The target is UDP-N-acetylmuramoylalanine--D-glutamate ligase from Bacillales, possibly just one domain of it.

Target sequence: MRPIIELCVNNVHQGTDQLMKRLAALPEVDVIEYGCLGNCGECFLFPYAYVNGEIVAAETAEQLYDVIMEQVREIQAWEQPDAD

Starting nanobody, numbered sequentially along the chain: QVQLVESGGGLVQAGGSLRLSCAASGYTDSIQFMGWYRQAPGKERELVAGIFLRNDFTYYADSVKGRFTISRDNAKNTVYLQMNSLKPEDTAVYYCAAEERGETPTYYWGQGTQVTVSS

Computed backbone of the complex, before any changes:
């Protein structure tokens, strides 16, 4: 099951177009871009994304990539629990 | 439902300080963002400061950076806005807001608290 990353198309003013290209190249995630995610004013204030419905944000799009991938790795770890 | 209750507003001289509090109650387990917005007469409501509860990332509007600090009390579902070096331009109604995680994010709003900064 691949984590779903949701981005606002208007967040491109925060550098998320480059972020989207990086994420789209990864086989372990699905990236969906929407025109408005309900936070239209915030799209111009800071880079943000939803990871399986949970919002994450950071100061830069580069930092946001790291936050997103930390969440993805946590989700993948939960899907592969240790053997008992 | 989530209910938000603000406190701490008032009248203060320029250069002074105020501390706003926002207590969240109800079904708060899915709250993922809390923040402070303000609206002055004739202006659009603007996000002043916010905190993202997953990773504690904080945002500040440029107009308040270095003067305002958002923080939270993990034990009490409460966020605070410490406002220092207040200016007449900071005069507004301040609203607490919380975003609930979901298929479509839901926002909850407090009723607002007036902050007035006199020169």
């Amino acid at each position: 099951m691949r984590p779903i990353i949701e981005l606002c198309v208007n967040n491109v003013h925060q550098g998320t177009d480059q972020l989207m290209k990086r994420l789209a190249a990864l086989p372990e995630v699905d990236v969906i871009e929407y025109g408005c995610l309900g936070n239209c004013g915030e799209c111009f204030l800071f880079p943000y994304a939803y990871v399986n419905g949970e919002i994450v944000a950071a100061e830069t799009a580069e930092q946001l990539y790291d936050v997103i991938m930390e969440q993805v790795r946590e989700i993948q770890a939960w899907e592969q629990p240790d053997a008992d | 439902q989530v209910q938000l209750v603000e406190s701490g507003g008032g009248l203060v001289q320029a250069g002074g300080s105020l501390r706003l509090s926002c207590a969240a109650s109800g079904y708060t387990d899915s709250i993922q963002f809390m923040g402070w917005y303000r609206q002055a007469p004739g202006k659009e409501r603007e996000l002043v400061a916010g905190i993202f509860l997953r990773n504690d990332f904080t945002y500040y509007a440029d107009s308040v950076k270095g003067r305002f600090t958002i923080s939270r009390d993990n034990a009490k579902n409460t966020v605070y806005l410490q406002m220092n070096s207040l200016k007449p331009e900071d005069t507004a109604v301040y609203y607490c807001a919380a975003e609930e995680r979901g298929e479509t994010p839901t926002y909850y709003w407090g009723q607002g608290t007036q902050v007035t900064v006199s020169s």

All structures and binding effects described here are computed predictions, not measurements.

What happens when the binder changes Q to N at position 32, T to I at 104, P to G at 105 and Y to L at 107? Q32 hydrogen-bonds to the backbone of target I55, P105 rests on target Y50, and Y107 hydrogen-bonds to target N39. T104 has no lasting contact.

Result: A predicted gain, making this design the incumbent, the best so far. I104 packs against target L37, Y50 and G53, and the G105 backbone hydrogen-bonds to target Y50. N32 lies against target E54 and I55, while L107 loses contact. The new hydrophobic packing may outweigh the lost side-chain bonds.

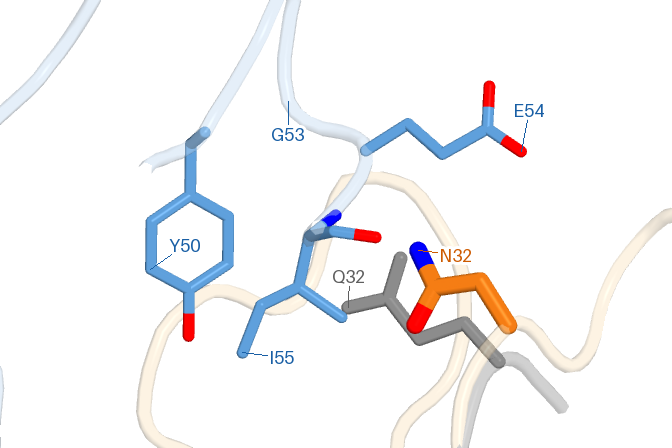
Q to N at 32, with the old side chain gray, the new one orange, and target Y50, G53, E54 and I55 blue. In every panel, a dashed line is a polar contact in that particular model; the description keeps to bonds found in a majority of the models.

How does the incumbent respond to F to I at position 57, R to Y at 101, G to M at 102 and G to S at 105? F57 covers target A57, A58 and E59, and R101 forms a salt bridge with target E54. G102 and G105 hydrogen-bond through their backbones to target G53 and Y50, respectively.

Result: The design is far less likely to bind, by the model, and has no reliable placement. Losing the ring or the salt bridge could be responsible.

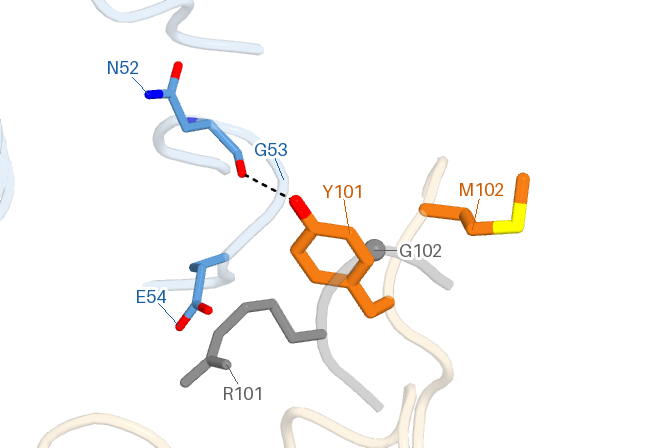
R to Y at 101 and G to M at 102, near target N52, G53 and E54.

What follows from L to Y at position 53, R to I at 54 and T to E at 106? R54 lies across target E54, V56 and Q71 and pairs with target E74. The other two have no stable contact.

Result: This design scores above the incumbent and replaces it. I54 keeps the packing without the salt bridge, while Y53 and E106 stay off the target. A compact hydrophobic side chain may suit target V56 better than a flexible, charged one.

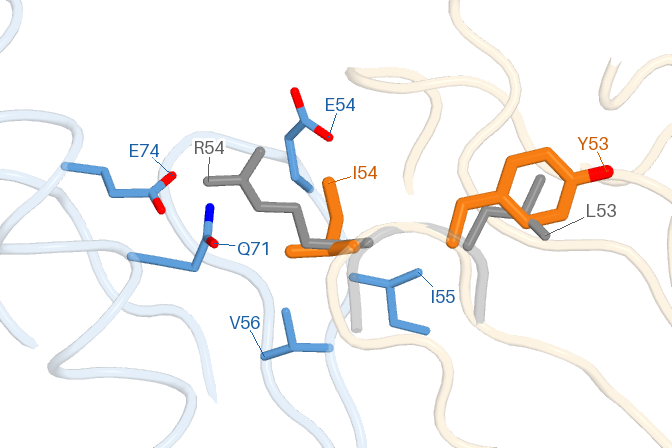
R to I at 54 and L to Y at 53, with target E54, V56, Q71 and E74.

What do Y to W at position 59 and G to Y at both 102 and 105 do? Y59 rests on target L45 and F46, G102 bonds to the backbone of target G53, and G105 now only grazes target L37 through N39 and Y50.

Result: Predicted binding is about level, so the incumbent stays. W59 keeps the packing and hydrogen-bonds to the backbone of target L45. Y105 meets target L37, but Y102 loses the backbone bond. Gains and losses may cancel.

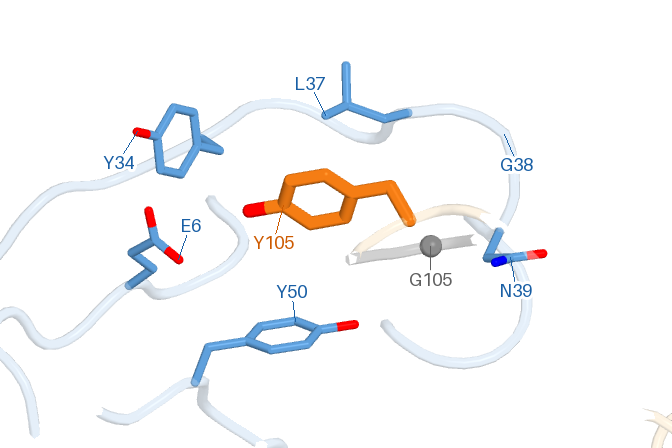
G to Y at 105, near target L37, G38, N39 and Y50.

How does G to Y at position 105 fare alongside F to V at 33 and F to A at 57? F33 only brushes target I55, G105 has light contacts, and F57 spans target A57 through E59.

Result: A large predicted loss, with no dependable binding mode. Since Y105 is tolerated in the previous design, suspicion falls on the removed phenylalanines, especially the well-packed F57.

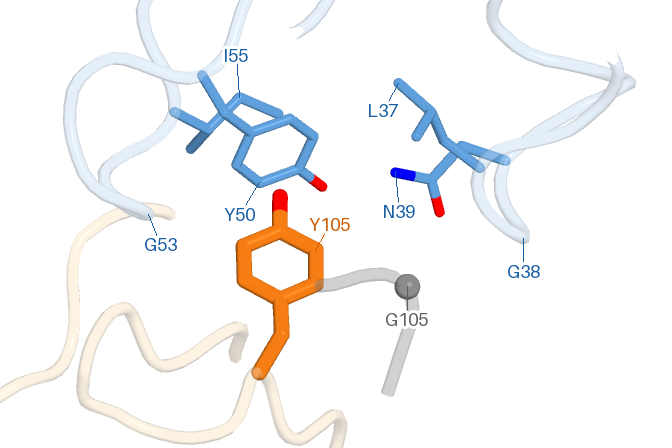
G to Y at 105, laid onto the earlier design's pose, near target L37, N39 and Y50.

What comes of N to R at position 32, N to G at 55, F to I at 57 and Y to N at 59? N32 skims target G53 through I55. N55 hydrogen-bonds to the backbone of target A57 and touches target V67. F57 lies on target A57 through E59, and Y59 on target L45 and F46.

Result: The design scores far below the incumbent and cannot be placed with confidence. The edits probably strip away too much of the CDR2 loop's binding surface.

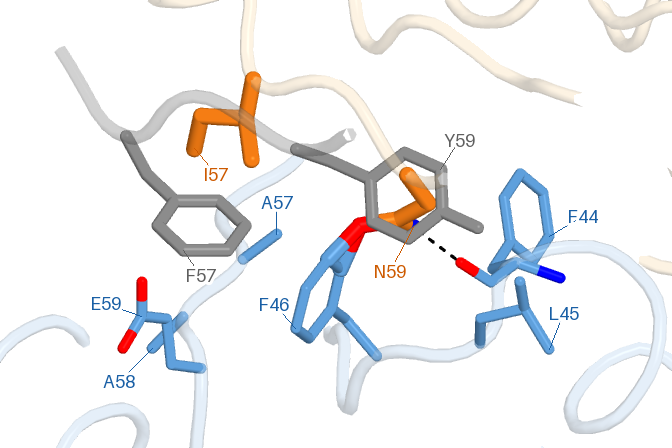
Y to N at 59 and F to I at 57, with target L45, F46, A57 and E59.

What is the effect of I to H at position 54 with N to Y at 55? I54 packs against target E54, V56 and Q71, and N55 bonds to the backbone of target A57.

Result: The pair is predicted to destabilize the complex greatly. H54 hydrogen-bonds to target E54, and Y55 packs on target V56, V67 and E70 and bonds to target Q71. These new contacts apparently cannot replace the I54 packing and the N55 backbone bond.

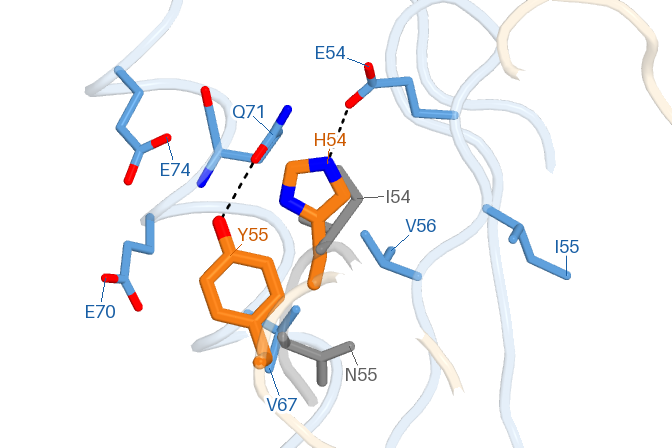
I to H at 54 and N to Y at 55, with target E54, V56, V67 and Q71.

Where do F to N at position 52, Y to K at 59, R to Y at 101 and G to A at 102 lead? F52 sits against target F46, I55 and A57, and Y59 against target L45 and F46. R101 and G102 hold target E54 and G53.

Result: Much weaker binding is predicted, with no clear pose. Polar side chains are probably poor partners for this hydrophobic patch, though the salt bridge disappears too.

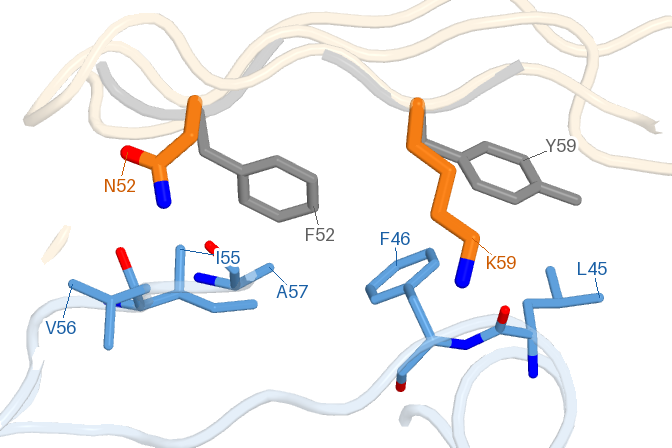
F to N at 52 and Y to K at 59, laid onto the earlier design's pose, near target L45, F46 and I55.

What about N to Q at position 32, E to D at 99, I to K at 104 and G to S at 105? E99 hydrogen-bonds to target Y50, and I104 packs on target L37 and Y50. N32 and G105 touch only lightly.

Result: A predicted loss. Q32 regains its bond to the backbone of target I55, but D99 scarcely reaches the target, and K104 and S105 make no lasting contact. Putting a charge in place of hydrophobic I104 is a plausible cause.

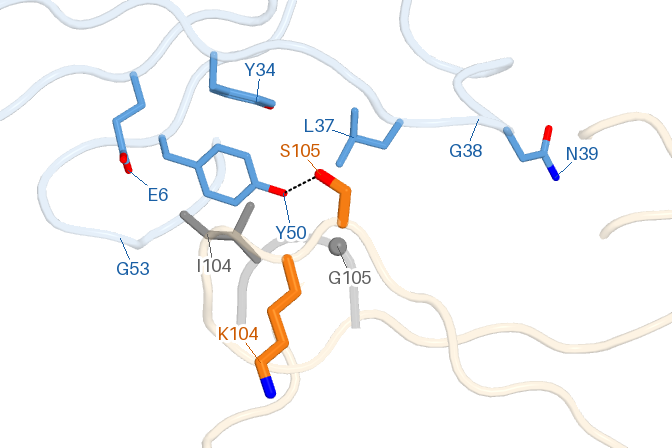
I to K at 104 and G to S at 105, near target Y34, L37 and Y50.

How do F to M at position 52, F to W at 57 and G to E at 105 compare with the incumbent? F52 contacts target F46, I55 and A57, F57 covers target A57 through E59, and G105 lies near target Y50.

Result: By the model, binding is far less likely, and no pose is trustworthy. Both replacements for phenylalanine are hydrophobic, so shape may matter here, although the added charge at 105 could also contribute.

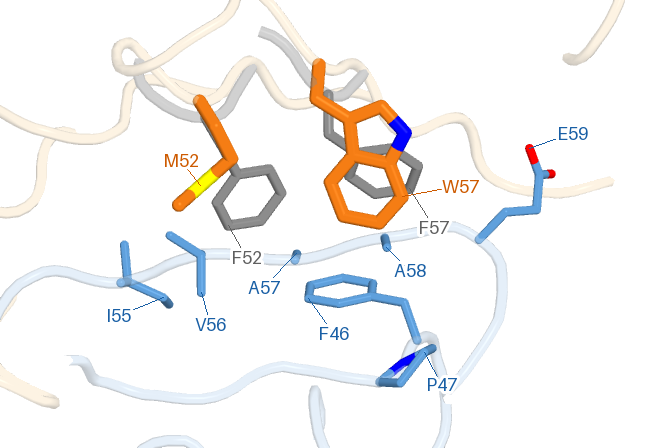
F to M at 52 and F to W at 57, laid onto the earlier design's pose, near target F46, I55 and A57.

What happens with F to L at position 57, R to Q at 101 and I to S at 104? The old residues pack on target A57 through E59, pair with target E54, and cover target L37 and Y50, respectively.

Result: The design falls far below the incumbent, with its placement unresolved. It gives up a ring, a charge and a hydrophobic contact together, so the cause cannot be singled out.

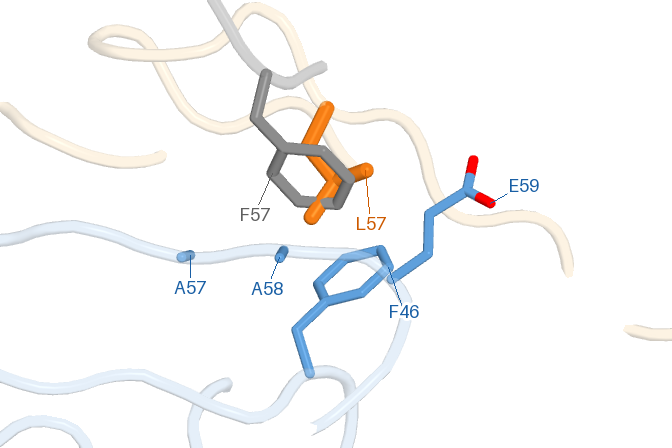
F to L at 57, with target F46, A57, A58 and E59.

What do E to T at position 99 and I to V at 104 bring? Both old residues touch target Y50, E99 with a hydrogen bond, and I104 also meets target L37.

Result: Predicted binding hardly changes, and the incumbent stays. T99 loses the bond, while V104 packs on target E6, Y34 and Y50. Elsewhere, some contact shifts from target E42 and L45 to F44. Valine seems an adequate substitute, and the E99 bond looks dispensable.

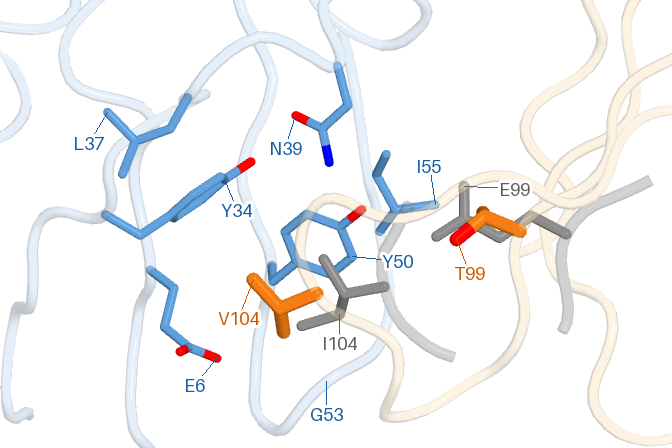
I to V at 104 and E to T at 99, near target E6, Y34 and Y50.

How does the complex take T to I at position 58, E to G at 99 and L to Y at 107? Of these, only E99 has a steady partner, target Y50.

Result: The edits are predicted to stabilize the complex, giving a new incumbent. The restored Y107 packs on target N39, while I58 and G99 make no lasting contact. Binder N32 gains a hydrogen bond to target E54. The ring may help, and glycine may let CDR3 settle closer.

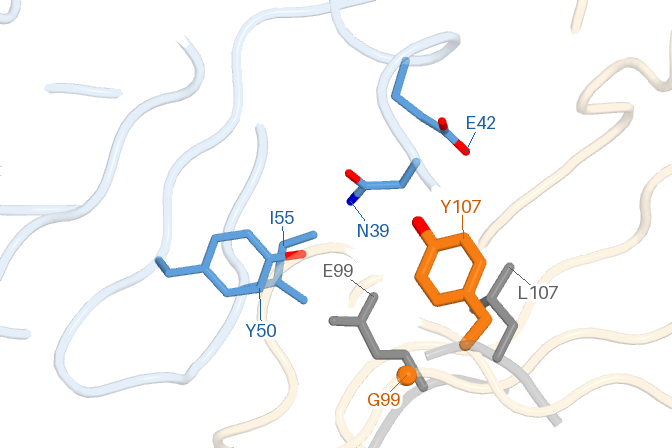
E to G at 99 and L to Y at 107, with target N39, E42 and Y50.

What follows from N to M at position 55, E to I at 103 and I to W at 104? N55 touches target V56 and V67 and bonds to the backbone of target A57. E103 grazes target Y50, and I104 now packs on target E6, Y34 and Y50.

Result: Predicted binding drops sharply, leaving no credible pose. Methionine cannot reproduce asparagine's hydrogen bond, and tryptophan may be too bulky for 104.

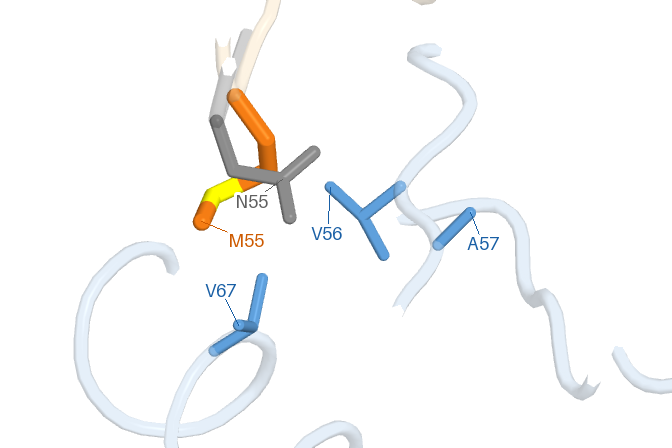
N to M at 55, with target V56, A57 and V67.

How does I to V at position 104 fare with F to P at 33 and F to N at 57? I104 meets target E6, Y34 and Y50, F33 brushes target I55, and F57 covers target F46 and A57 through E59.

Result: The design is predicted to bind far more weakly, with no settled orientation. Valine is tolerated in an earlier design, which points to the lost F57 ring or to proline distorting CDR1.

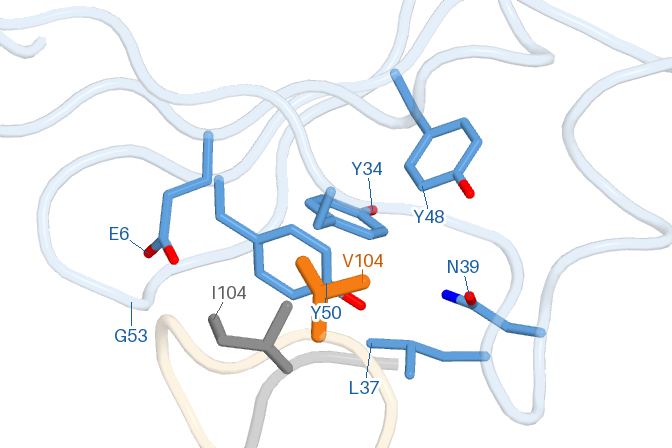
I to V at 104, laid onto the earlier design's pose, near target E6, Y34 and Y50.

What comes of N to V at position 55, R to T at 101, I to F at 104 and G to N at 105? N55 bonds to target A57, R101 pairs with target E54, and I104 packs on target Y34 and Y50. The G105 backbone now hydrogen-bonds to target G38, N39 and Y50.

Result: A large predicted loss, with no convincing placement. Valine and threonine cannot supply the old hydrogen bond and charge, and the larger side chains may crowd CDR3.

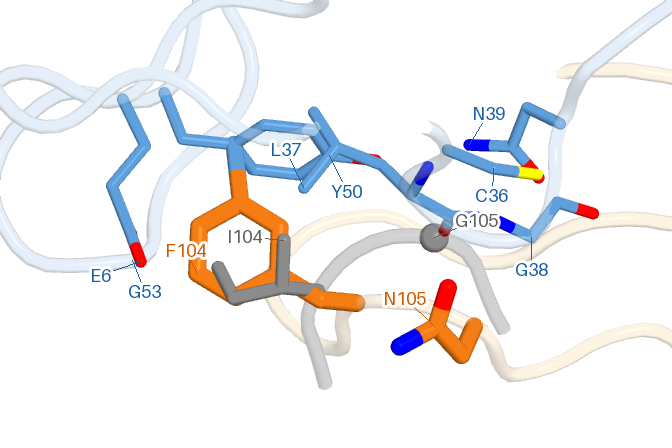
G to N at 105 and I to F at 104, near target G38, N39 and Y50.

What is the effect of N to H at position 32, I to M at 54, R to N at 101 and G to T at 105? N32, I54 and R101 all engage target E54, while G105 bonds to target G38, N39 and Y50.

Result: The design scores far below the incumbent. H32 loses the hydrogen bond, M54 no longer reaches target Q71, N101 has no salt bridge, and T105 merely packs on target G38. Binder L47 also loses its packing. The lost polar bonds probably loosen the whole interface.

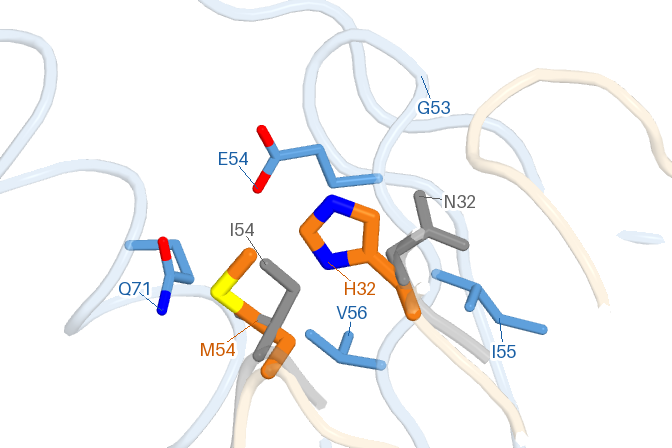
I to M at 54 and N to H at 32, with target E54, V56 and Q71.

What about G to Y at position 102, I to G at 104 and E to I at 106? G102 bonds to the backbone of target G53, I104 packs on target E6, Y34 and Y50, and E106 skims target L37 and G38.

Result: The edits are predicted to destabilize the complex severely. Y102 keeps the backbone bond and adds packing on target N52, but G104 and I106 make only faint contact. Binder G105 loses its bonds to target G38 and N39, suggesting that I104 helps hold the loop in place.

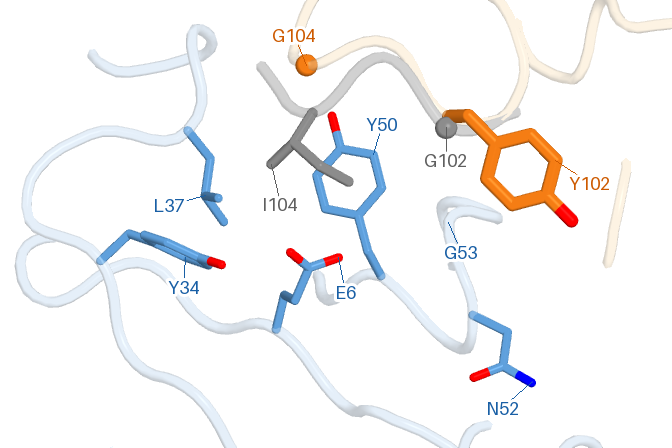
I to G at 104 and G to Y at 102, near target Y34, Y50, N52 and G53.

What do F to Y at position 33 and E to V at 100 do? F33 lightly touches target I55, and E100 lightly touches target G53.

Result: This design is predicted to bind more tightly and becomes the incumbent. Both positions remain peripheral, so their contacts do not explain the gain. Binder Y107 adds a hydrogen bond to target E42, and removing a negative charge may help against this acidic target.

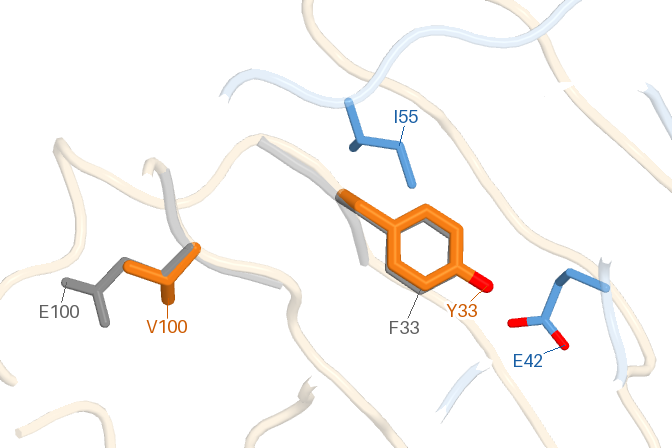
F to Y at 33 and E to V at 100, with target E42 and I55.

That design is the best overall, scoring far above the start with a confidently predicted interface. It carries N32, Y33, Y53, I54, I58, G99, V100, I104, G105 and E106, with position 107 back at tyrosine.

Final nanobody: QVQLVESGGGLVQAGGSLRLSCAASGYTDSINYMGWYRQAPGKERELVAGIFYINDFIYYADSVKGRFTISRDNAKNTVYLQMNSLKPEDTAVYYCAAGVRGEIGEYYWGQGTQVTVSS

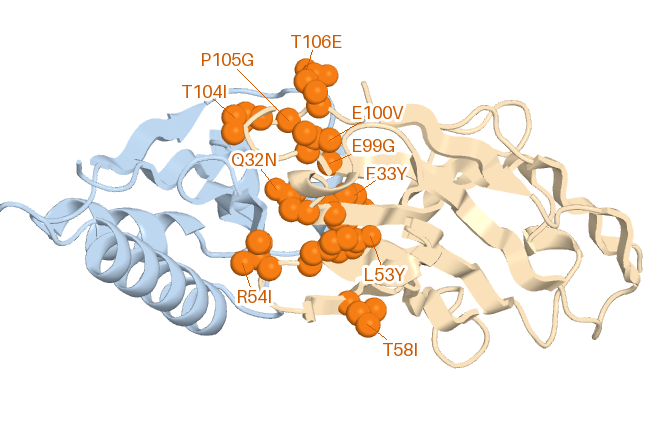
The final complex, with the target pale blue, the binder pale orange, and side chains that differ from the start as orange spheres.

The predictions favor a binder that covers target L45, F46, I55 and A57 with hydrophobic side chains: L47, F52, F57 and an aromatic residue at 59. Beside them, compact I54 packs on target V56, and N55 bonds to the backbone of target A57. Binder R101 and N32 supply a positive charge and a hydrogen bond to target E54, while binder Y37 and Y107 hydrogen-bond to target E42. In CDR3, position 104 favors isoleucine or valine against target Y34 and Y50, and glycines at 102 and 105 make backbone bonds to the target.

The predictions argue against replacing binder F52, N55, F57 or R101, since every design that does so scores far lower, though always with other edits present. At 104, they discourage charged, tiny or bulky aromatic residues. Extra polar contacts are not enough in themselves: the favored designs give up the R54 salt bridge and the E99 hydrogen bond while keeping the hydrophobic packing intact.